# Redesigning a nanobody, one side chain at a time

The target is a phosphomevalonate dehydratase small subunit-like domain-containing protein from Actinomycetota.

Target sequence: MTIDVRPLTPGTATGAPLRLDESLSFWGGFDATTGAIIDVHHPQRGETLTGRVLLMPAGRGSSSGSALLAEALRLGTAPAAIVLGRVDEIIALGAVVGEELYGVGCPVVSVEGELPSVGGFSAAVVRSDPDAGRGELELREG

Starting nanobody, numbered sequentially rather than by an antibody scheme: QVQLQESGGGLVQPGGSLRLSCAASGTTRPILRMGWYRQAPGKERELVASITILGYTKYAESVEGRFTISRDNVKNTLYLQMNSLKPEDTAMYYCRDILYDSWGQGTQVTVSS

Computed backbone of the complex, before any changes:
Amino acid sequence: MTIDVRPLTPGTATGAPLRLDESLSFWGGFDATTGAIIDVHHPQRGETLTGRVLLMPAGRGSSSGSALLAEALRLGTAPAAIVLGRVDEIIALGAVVGEELYGVGCPVVSVEGELPSVGGFSAAVVRSDPDAGRGELELREG
Amino acid sequence: QVQLQESGGGLVQPGGSLRLSCAASGTTRPILRMGWYRQAPGKERELVASITILGYTKYAESVEGRFTISRDNVKNTLYLQMNSLKPEDTAMYYCRDILYDSWGQGTQVTVSS
């Protein structure tokens, strides 16, 4: 299954999809050293984001989330790509910082409508070219 | 929401220079990624250059070494310094807030002897 998405930060990445039911704050809800959701109130607490194609409605919370995403990119614990339910400049800035300071890309895209269901898919590919205005999310079976 | 206004276009001889400006209003925060695009008559709109809030730039191959994109985050203004202009650079030039796909109205650059 392939859908067009709004490209926010450039790159191409592949990973197993992880769809969050609620938004996550990278500052308070995520541990950059382990790659895990640590927010005790998050329904998916304990799941790891590392190397995943993360799907969530938006980021949550403070501007410090950009720094924590960039730190996760530096440490190698960040998602491979991020698919948002709406444009989120804090998440996009974190990805820009990660690429520009550490050479580690994290393509960030947003859908125009509802986030897709990921059940039945083992892999996701994100292709994002903001300058060209092209973005694609591909969900793959088996 | 963001309003973009280009200026600085005009008629110039081959080999000349122009500096384009794009003022952004309707926002209090710096724009994450901005770009200059151009469209010549009968051609598709193409990227000229883009720049992030951290200053990372990209250029079209046809303008690299001749054009310089820059920005002033205090004034929320994007610039394009165009040197060594060629007739092939003749186009309408547009400013874009890339994240939100917002466009200015354009400013004409004409390079002719």
């Amino acid at each position: 299954m392939t859908i067009d998405v709004r490209p926010l930060t450039p790159g191409t990445a592949t990973g197993a999809p992880l769809r969050l039911d609620e938004s996550l704050s990278f500052w308070g809800g995520f541990d950059a050293t382990t790659g895990a959701i640590i927010d005790v109130h998050h329904p998916q607490r304990g799941e790891t984001l590392t190397g995943r194609v993360l799907l969530m409605p938006a980021g949550r919370g403070s501007s410090s989330g950009s720094a924590l995403l960039a730190e996760a990119l530096r440490l190698g614990t960040a998602p491979a790509a991020i698919v948002l339910g709406r444009v989120d400049e804090i998440i996009a800035l974190g990805a820009v910082v990660g690429e520009e300071l550490y050479g580690v890309g994290c393509p960030v895209v947003s859908v125009e409508g509802e986030l897709p269901s990921v059940g039945g898919f083992s892999a996701a590919v994100v292709r994002s070219d903001p300058d060209a205005g092209r973005g694609e999310l591909e969900l793959r079976e088996g | 929401q963001v309003q973009l206004q280009e200026s600085g276009g005009g008629l110039v001889q081959p080999g000349g220079s122009l500096r384009l400006s794009c003022a952004a209003s309707g926002t209090t925060r710096p724009i994450l990624r901005m770009g200059w695009y151009r469209q010549a008559p009968g051609k598709e709109r193409e990227l000229v250059a883009s720049i992030t809030i951290l200053g990372y730039t990209k250029y079209a191959e046809s303008v690299e070494g001749r054009f310089t994109i820059s920005r002033d985050n205090v004034k929320n203004t994007l610039y394009l310094q165009m040197n060594s202009l060629k007739p092939e650079d003749t186009a309408m030039y547009y400013c874009r807030d890339i994240l939100y796909d917002s466009w200015g109205q354009g400013t004409q650059v004409t390079v002719s002897s």

All structures and binding effects here are computed, and it would take experiments to confirm them.

## R96L

The first design puts leucine in place of R96, a CDR3 arginine that hydrogen-bonds to the target's backbone at P130 and D131. With R96L in place, predicted binding falls, so the starting nanobody remains the baseline. No reliable bound arrangement emerges, perhaps because leucine's side chain cannot donate hydrogen bonds.

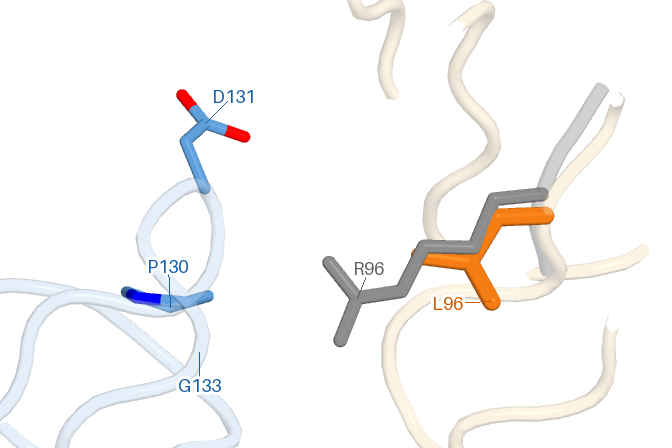
R96L, with the old side chain in gray, the new one in orange and target residues P130, D131 and G133 in blue. Here and below, any dashes link polar atoms that lie close in one sampled model; the discussion ignores those that don't recur across predictions.

## I98V

Also in CDR3, I98 rests against the target's P130. I98V is worth a look, because it improves predicted binding, and it joins the baseline. Valine keeps the proline contact with one carbon fewer, which may be an easier fit.

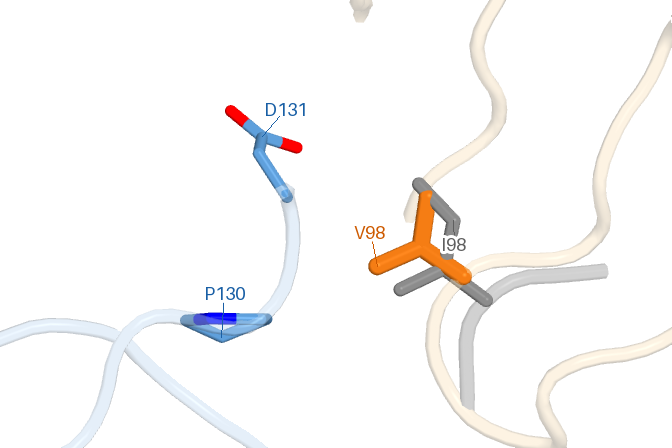
I98V beside target residues P130 and D131.

## R96L

Leucine now replaces R96 alongside V98, where the arginine still bonds to the same target backbone. For this variant, predicted affinity falls sharply relative to the baseline. Its placement is again uncertain, consistent with those hydrogen bonds anchoring CDR3.

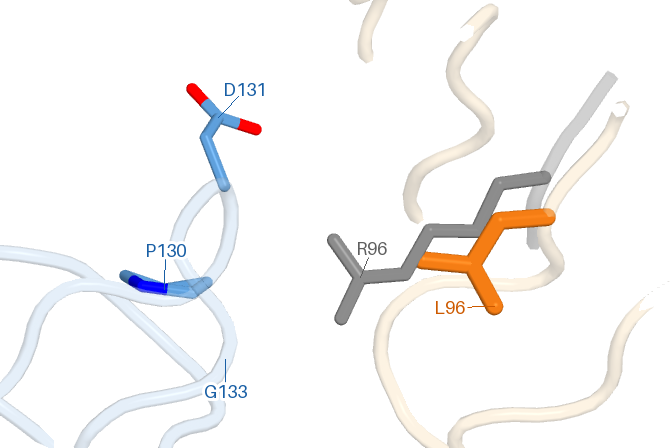
R96L near target residues P130, D131 and G133.

## R33L

In CDR1, R33 forms a salt bridge with the target's D131. The modelled grip of the R33L variant loosens greatly. It finds no convincing position on the target, plausibly because leucine offers the aspartate no opposite charge.

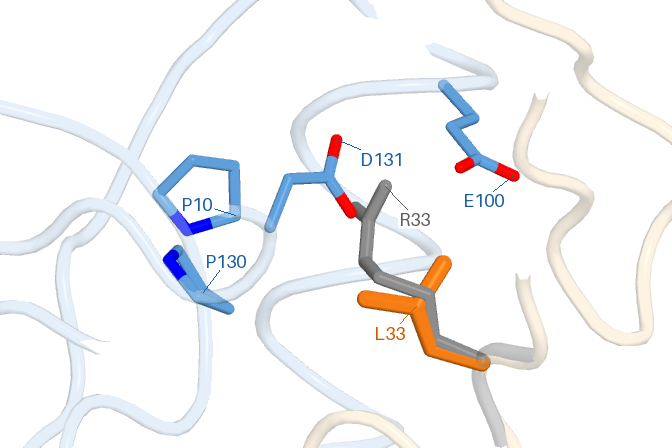
R33L overlaid on the earlier design's pose, with target residues P10, E100, P130 and D131.

## V98L

This replacement enlarges the binder's V98, which touches the target's P130. Compared with the baseline, the binder carrying V98L shows a large loss of predicted affinity. Leucine reaches target D131 as well, but the binder's S50 loses its hydrogen bond to that aspartate, and its L54 loses contact with target V96. Leucine's shape may crowd a spot that suits valine.

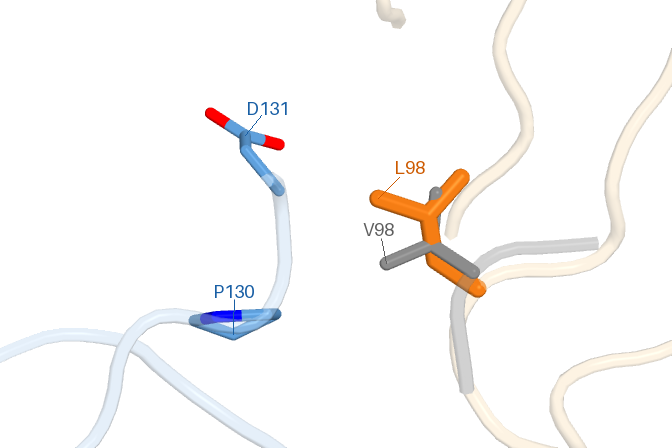
V98L beside target residues P130 and D131.

## Y100L

The CDR3 residue Y100 lies against the target's V87 and E89, hydrogen-bonds to E89 and makes a backbone hydrogen bond to target R6. If the binder acquires Y100L, the complex is expected to be less stable. Only the backbone bond survives, suggesting that leucine cannot stand in for the ring and its hydroxyl.

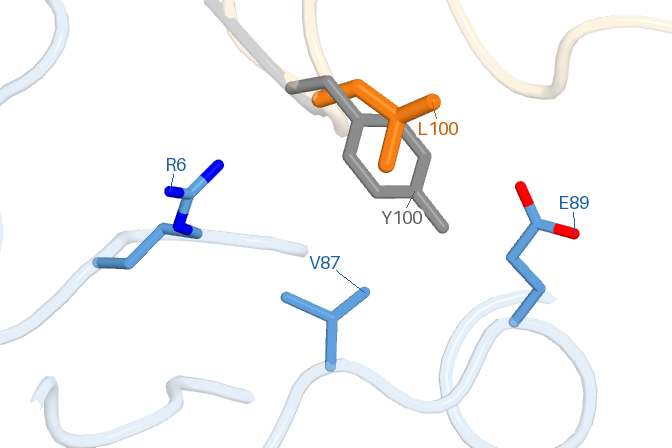
Y100L with target residues R6, V87 and E89.

## R96W

Here tryptophan replaces the binder's R96, the partner of the target backbone at P130 and D131. With R96W in place, predicted binding drops steeply. The bound geometry is unresolved, but a bulky ring is probably a poor substitute for arginine's flexible reach and multiple hydrogen-bond donors.

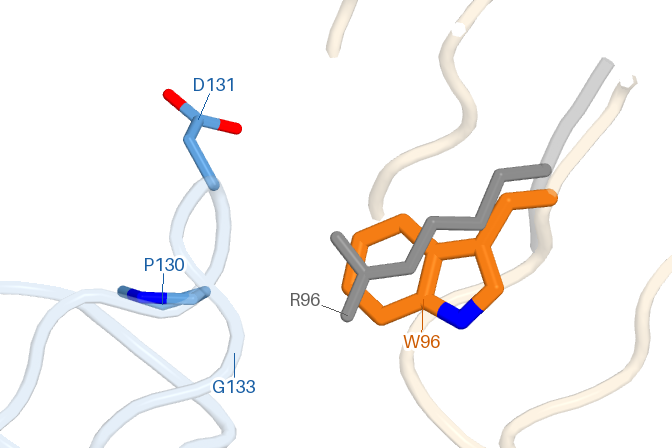
R96W near target residues P130, D131 and G133.

## K58N

In the baseline, CDR2's K58 makes another salt bridge to the target's D131. For the K58N variant, predicted affinity rises, and the replacement is carried forward. Asparagine hydrogen-bonds to the same aspartate. With the binder's R33 already supplying a charge, a short neutral partner may be easier to accommodate.

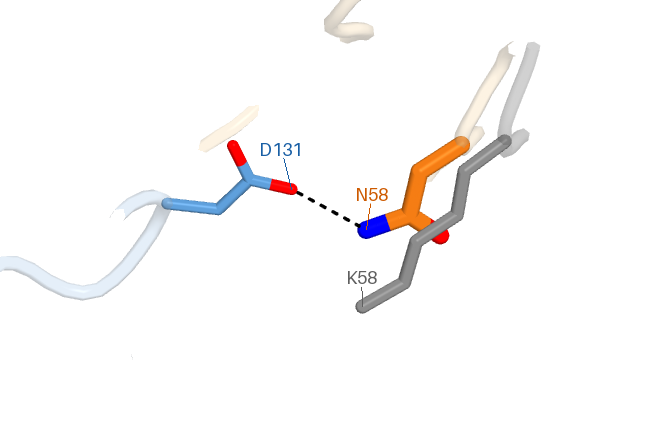
K58N beside target residue D131.

## Y100R

Arginine takes the place of the binder's Y100, which contacts target V87 and E89 and hydrogen-bonds to the latter. The variant's computed grip on the target loosens. Arginine forms a salt bridge with E89, but the ring's packing disappears and the binder's L32 parts from target V96. As with leucine, losing the aromatic surface seems costly.

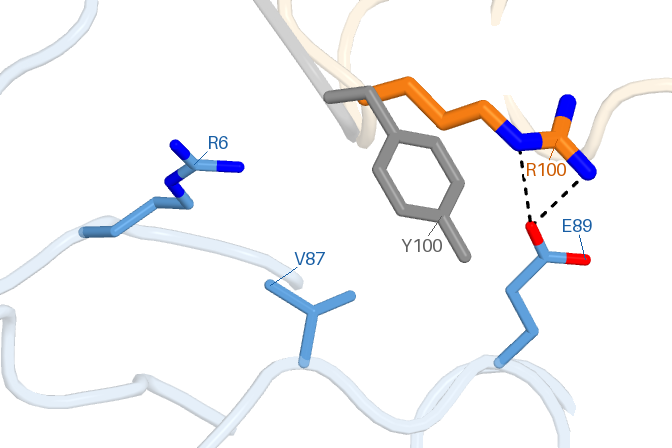
Y100R with target residues R6, V87 and E89.

## R29S

CDR1's R29 forms a salt bridge with the target's E89. The binder carrying R29S shows essentially no change in predicted affinity, and the baseline keeps arginine. Serine makes no lasting contact, so this bridge apparently adds little, as is common for charge pairs that compete with water.

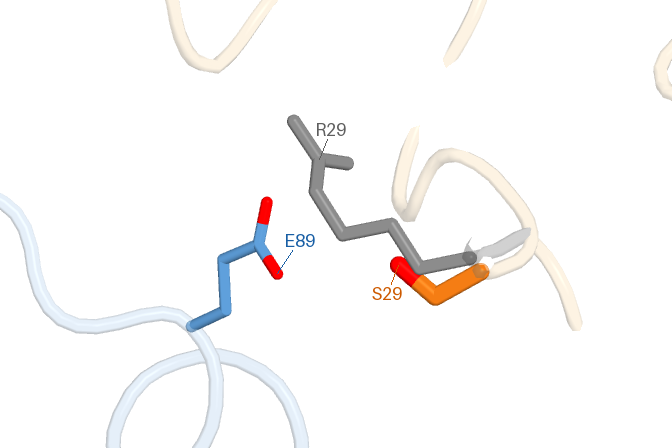
R29S near target residue E89.

## Y56A

In CDR2, Y56 leans on the target's E100 and hydrogen-bonds to its backbone. Assuming the binder acquires Y56A, the complex is predicted to be more stable, making this the new baseline. Alanine still touches E100, but the hydrogen bond goes, and the binder's L99 loses contact with target V87 and E89. These contacts don't explain the gain.

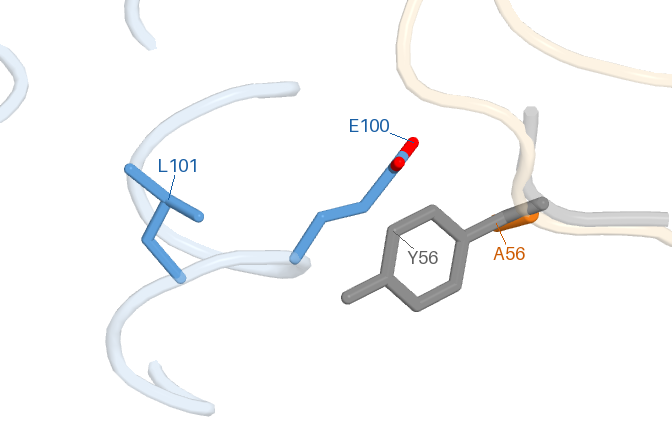
Y56A beside target residues E100 and L101.

## L54I

Nearby in CDR2, L54 sits on a target helix, touching V96, V97 and E100. With L54I in place, modelled binding falls. Isoleucine misses V97, and the binder's T52 and A56 lose their contacts with target E100, although T52 picks up target V96. Branching closer to the backbone may change how the loop sits.

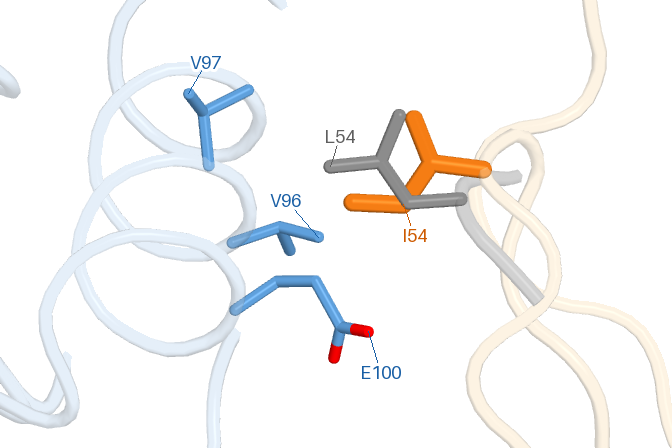
L54I with target residues V96, V97 and E100.

## R33L

This design applies R33L to the current baseline, where R33 still pairs with the target's D131. The replacement severely impairs predicted binding. Once more there is no dependable bound structure, which fits a continuing need for the salt bridge.

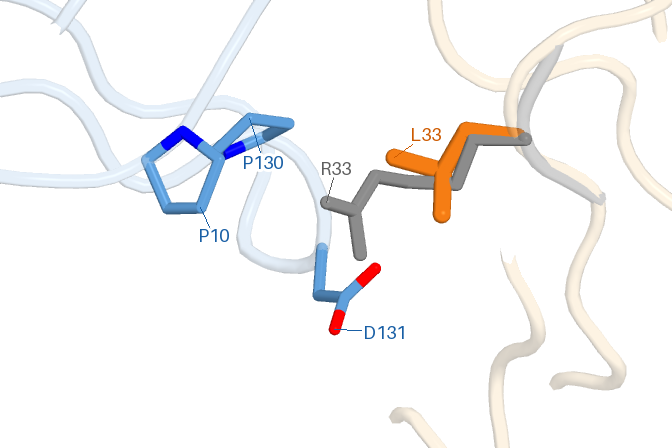
R33L overlaid on the earlier design's pose, with target residues P10, P130 and D131.

## R33N

Asparagine offers a polar, neutral alternative to the arginine that bridges to target D131. For the R33N variant, predicted affinity falls far below the baseline. Asparagine only grazes target L8 and V96. The binder's L99 regains target V87 and E89, while its L54 loses target V96. Asparagine probably lacks both the reach and the charge needed here.

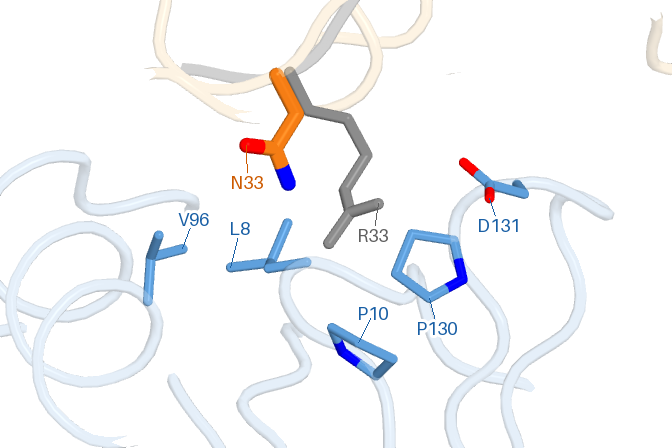
R33N with target residues L8, P10, V96, P130 and D131.

## L54F

Phenylalanine brings a ring to binder position 54, where leucine meets the target's V96, V97 and E100. The predicted grip of the L54F variant loosens. The ring keeps those contacts and adds target L93, and the binder's L99 recovers target V87 and E89. The added contacts don't account for the loss, though together with L54I it suggests that leucine's particular shape matters.

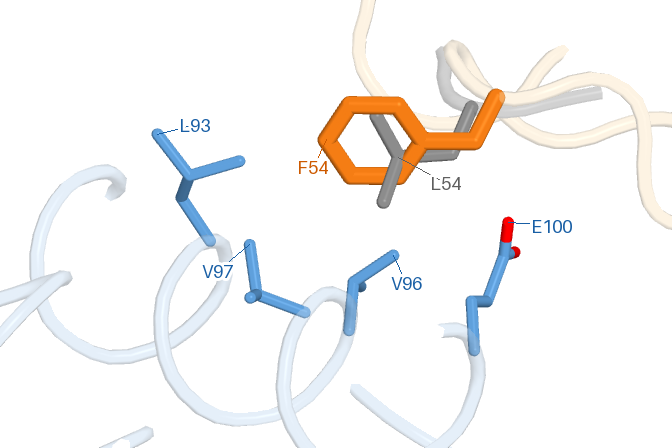
L54F with target residues L93, V96, V97 and E100.

## R33Y

Tyrosine replaces the binder's R33, the salt-bridge partner of target D131. Compared with the baseline, the binder carrying R33Y shows a large loss of computed affinity. Tyrosine lies against the target's P130 and D131 and even hydrogen-bonds to the aspartate. Reaching D131 therefore seems insufficient without the positive charge, which leucine and asparagine also lack.

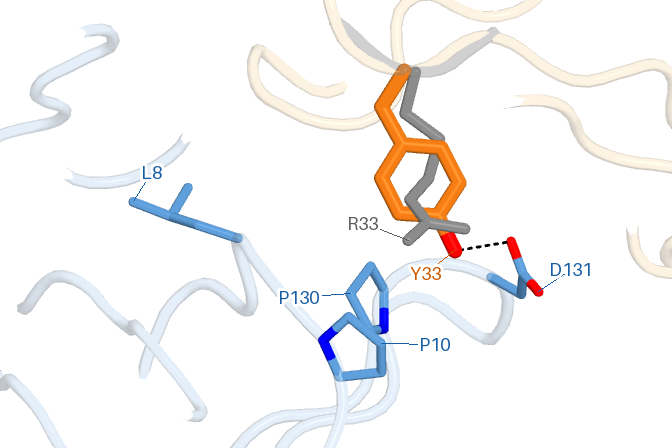
R33Y with target residues L8, P10, P130 and D131.

## G55R

In CDR2, G55 only brushes the target's E100. If the binder acquires G55R, the complex is expected to be about as stable as before, so glycine stays. Arginine makes similarly faint contact and no salt bridge, suggesting that its charge is poorly placed to help.

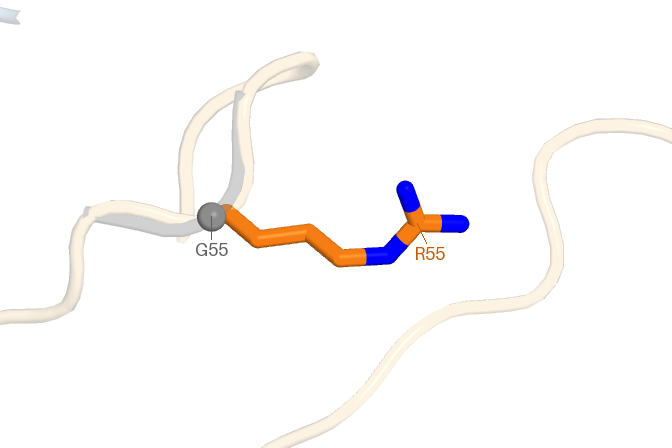
G55R, with no target residue close enough to be drawn.

## I98V/K58N/Y56A

The best design overall carries I98V/K58N/Y56A. It is predicted to bind far better than the starting nanobody, and its interface is modelled with confidence.

Final sequence: QVQLQESGGGLVQPGGSLRLSCAASGTTRPILRMGWYRQAPGKERELVASITILGATNYAESVEGRFTISRDNVKNTLYLQMNSLKPEDTAMYYCRDVLYDSWGQGTQVTVSS

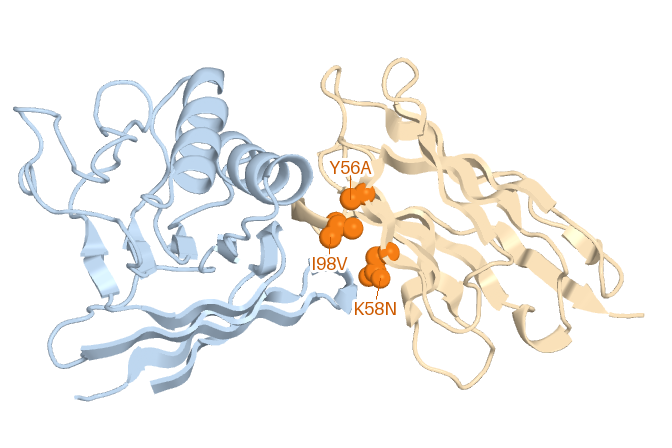
The final complex, with the target in pale blue, the binder in pale orange and the side chains changed by I98V/K58N/Y56A as orange spheres.

## What this target wants from a binder

Above all, the predictions favor a polar network around the target's P130 and D131. On the binder, that means arginine at 33 for the salt bridge and arginine at 96 for hydrogen bonds to the target backbone. The binder's Y37, S50 and N58 add neutral hydrogen bonds, while L47 and a compact V98 provide packing.

Along the target helix from A92 to E100, the favored design uses leucines at binder positions 32 and 54, a hydrogen-bonding threonine at 52 and a small alanine at 56. Against the target's V87 and E89, the predictions prefer tyrosine at binder position 100 to leucine or arginine.

They argue against replacing the binder's R33 or R96, enlarging V98, or reshaping L54. Positive charge at binder positions 29 and 55 makes little predicted difference. Nor are extra contacts a dependable guide: every replacement that improves predicted binding here makes a side chain smaller while keeping it in touch with the same target residue.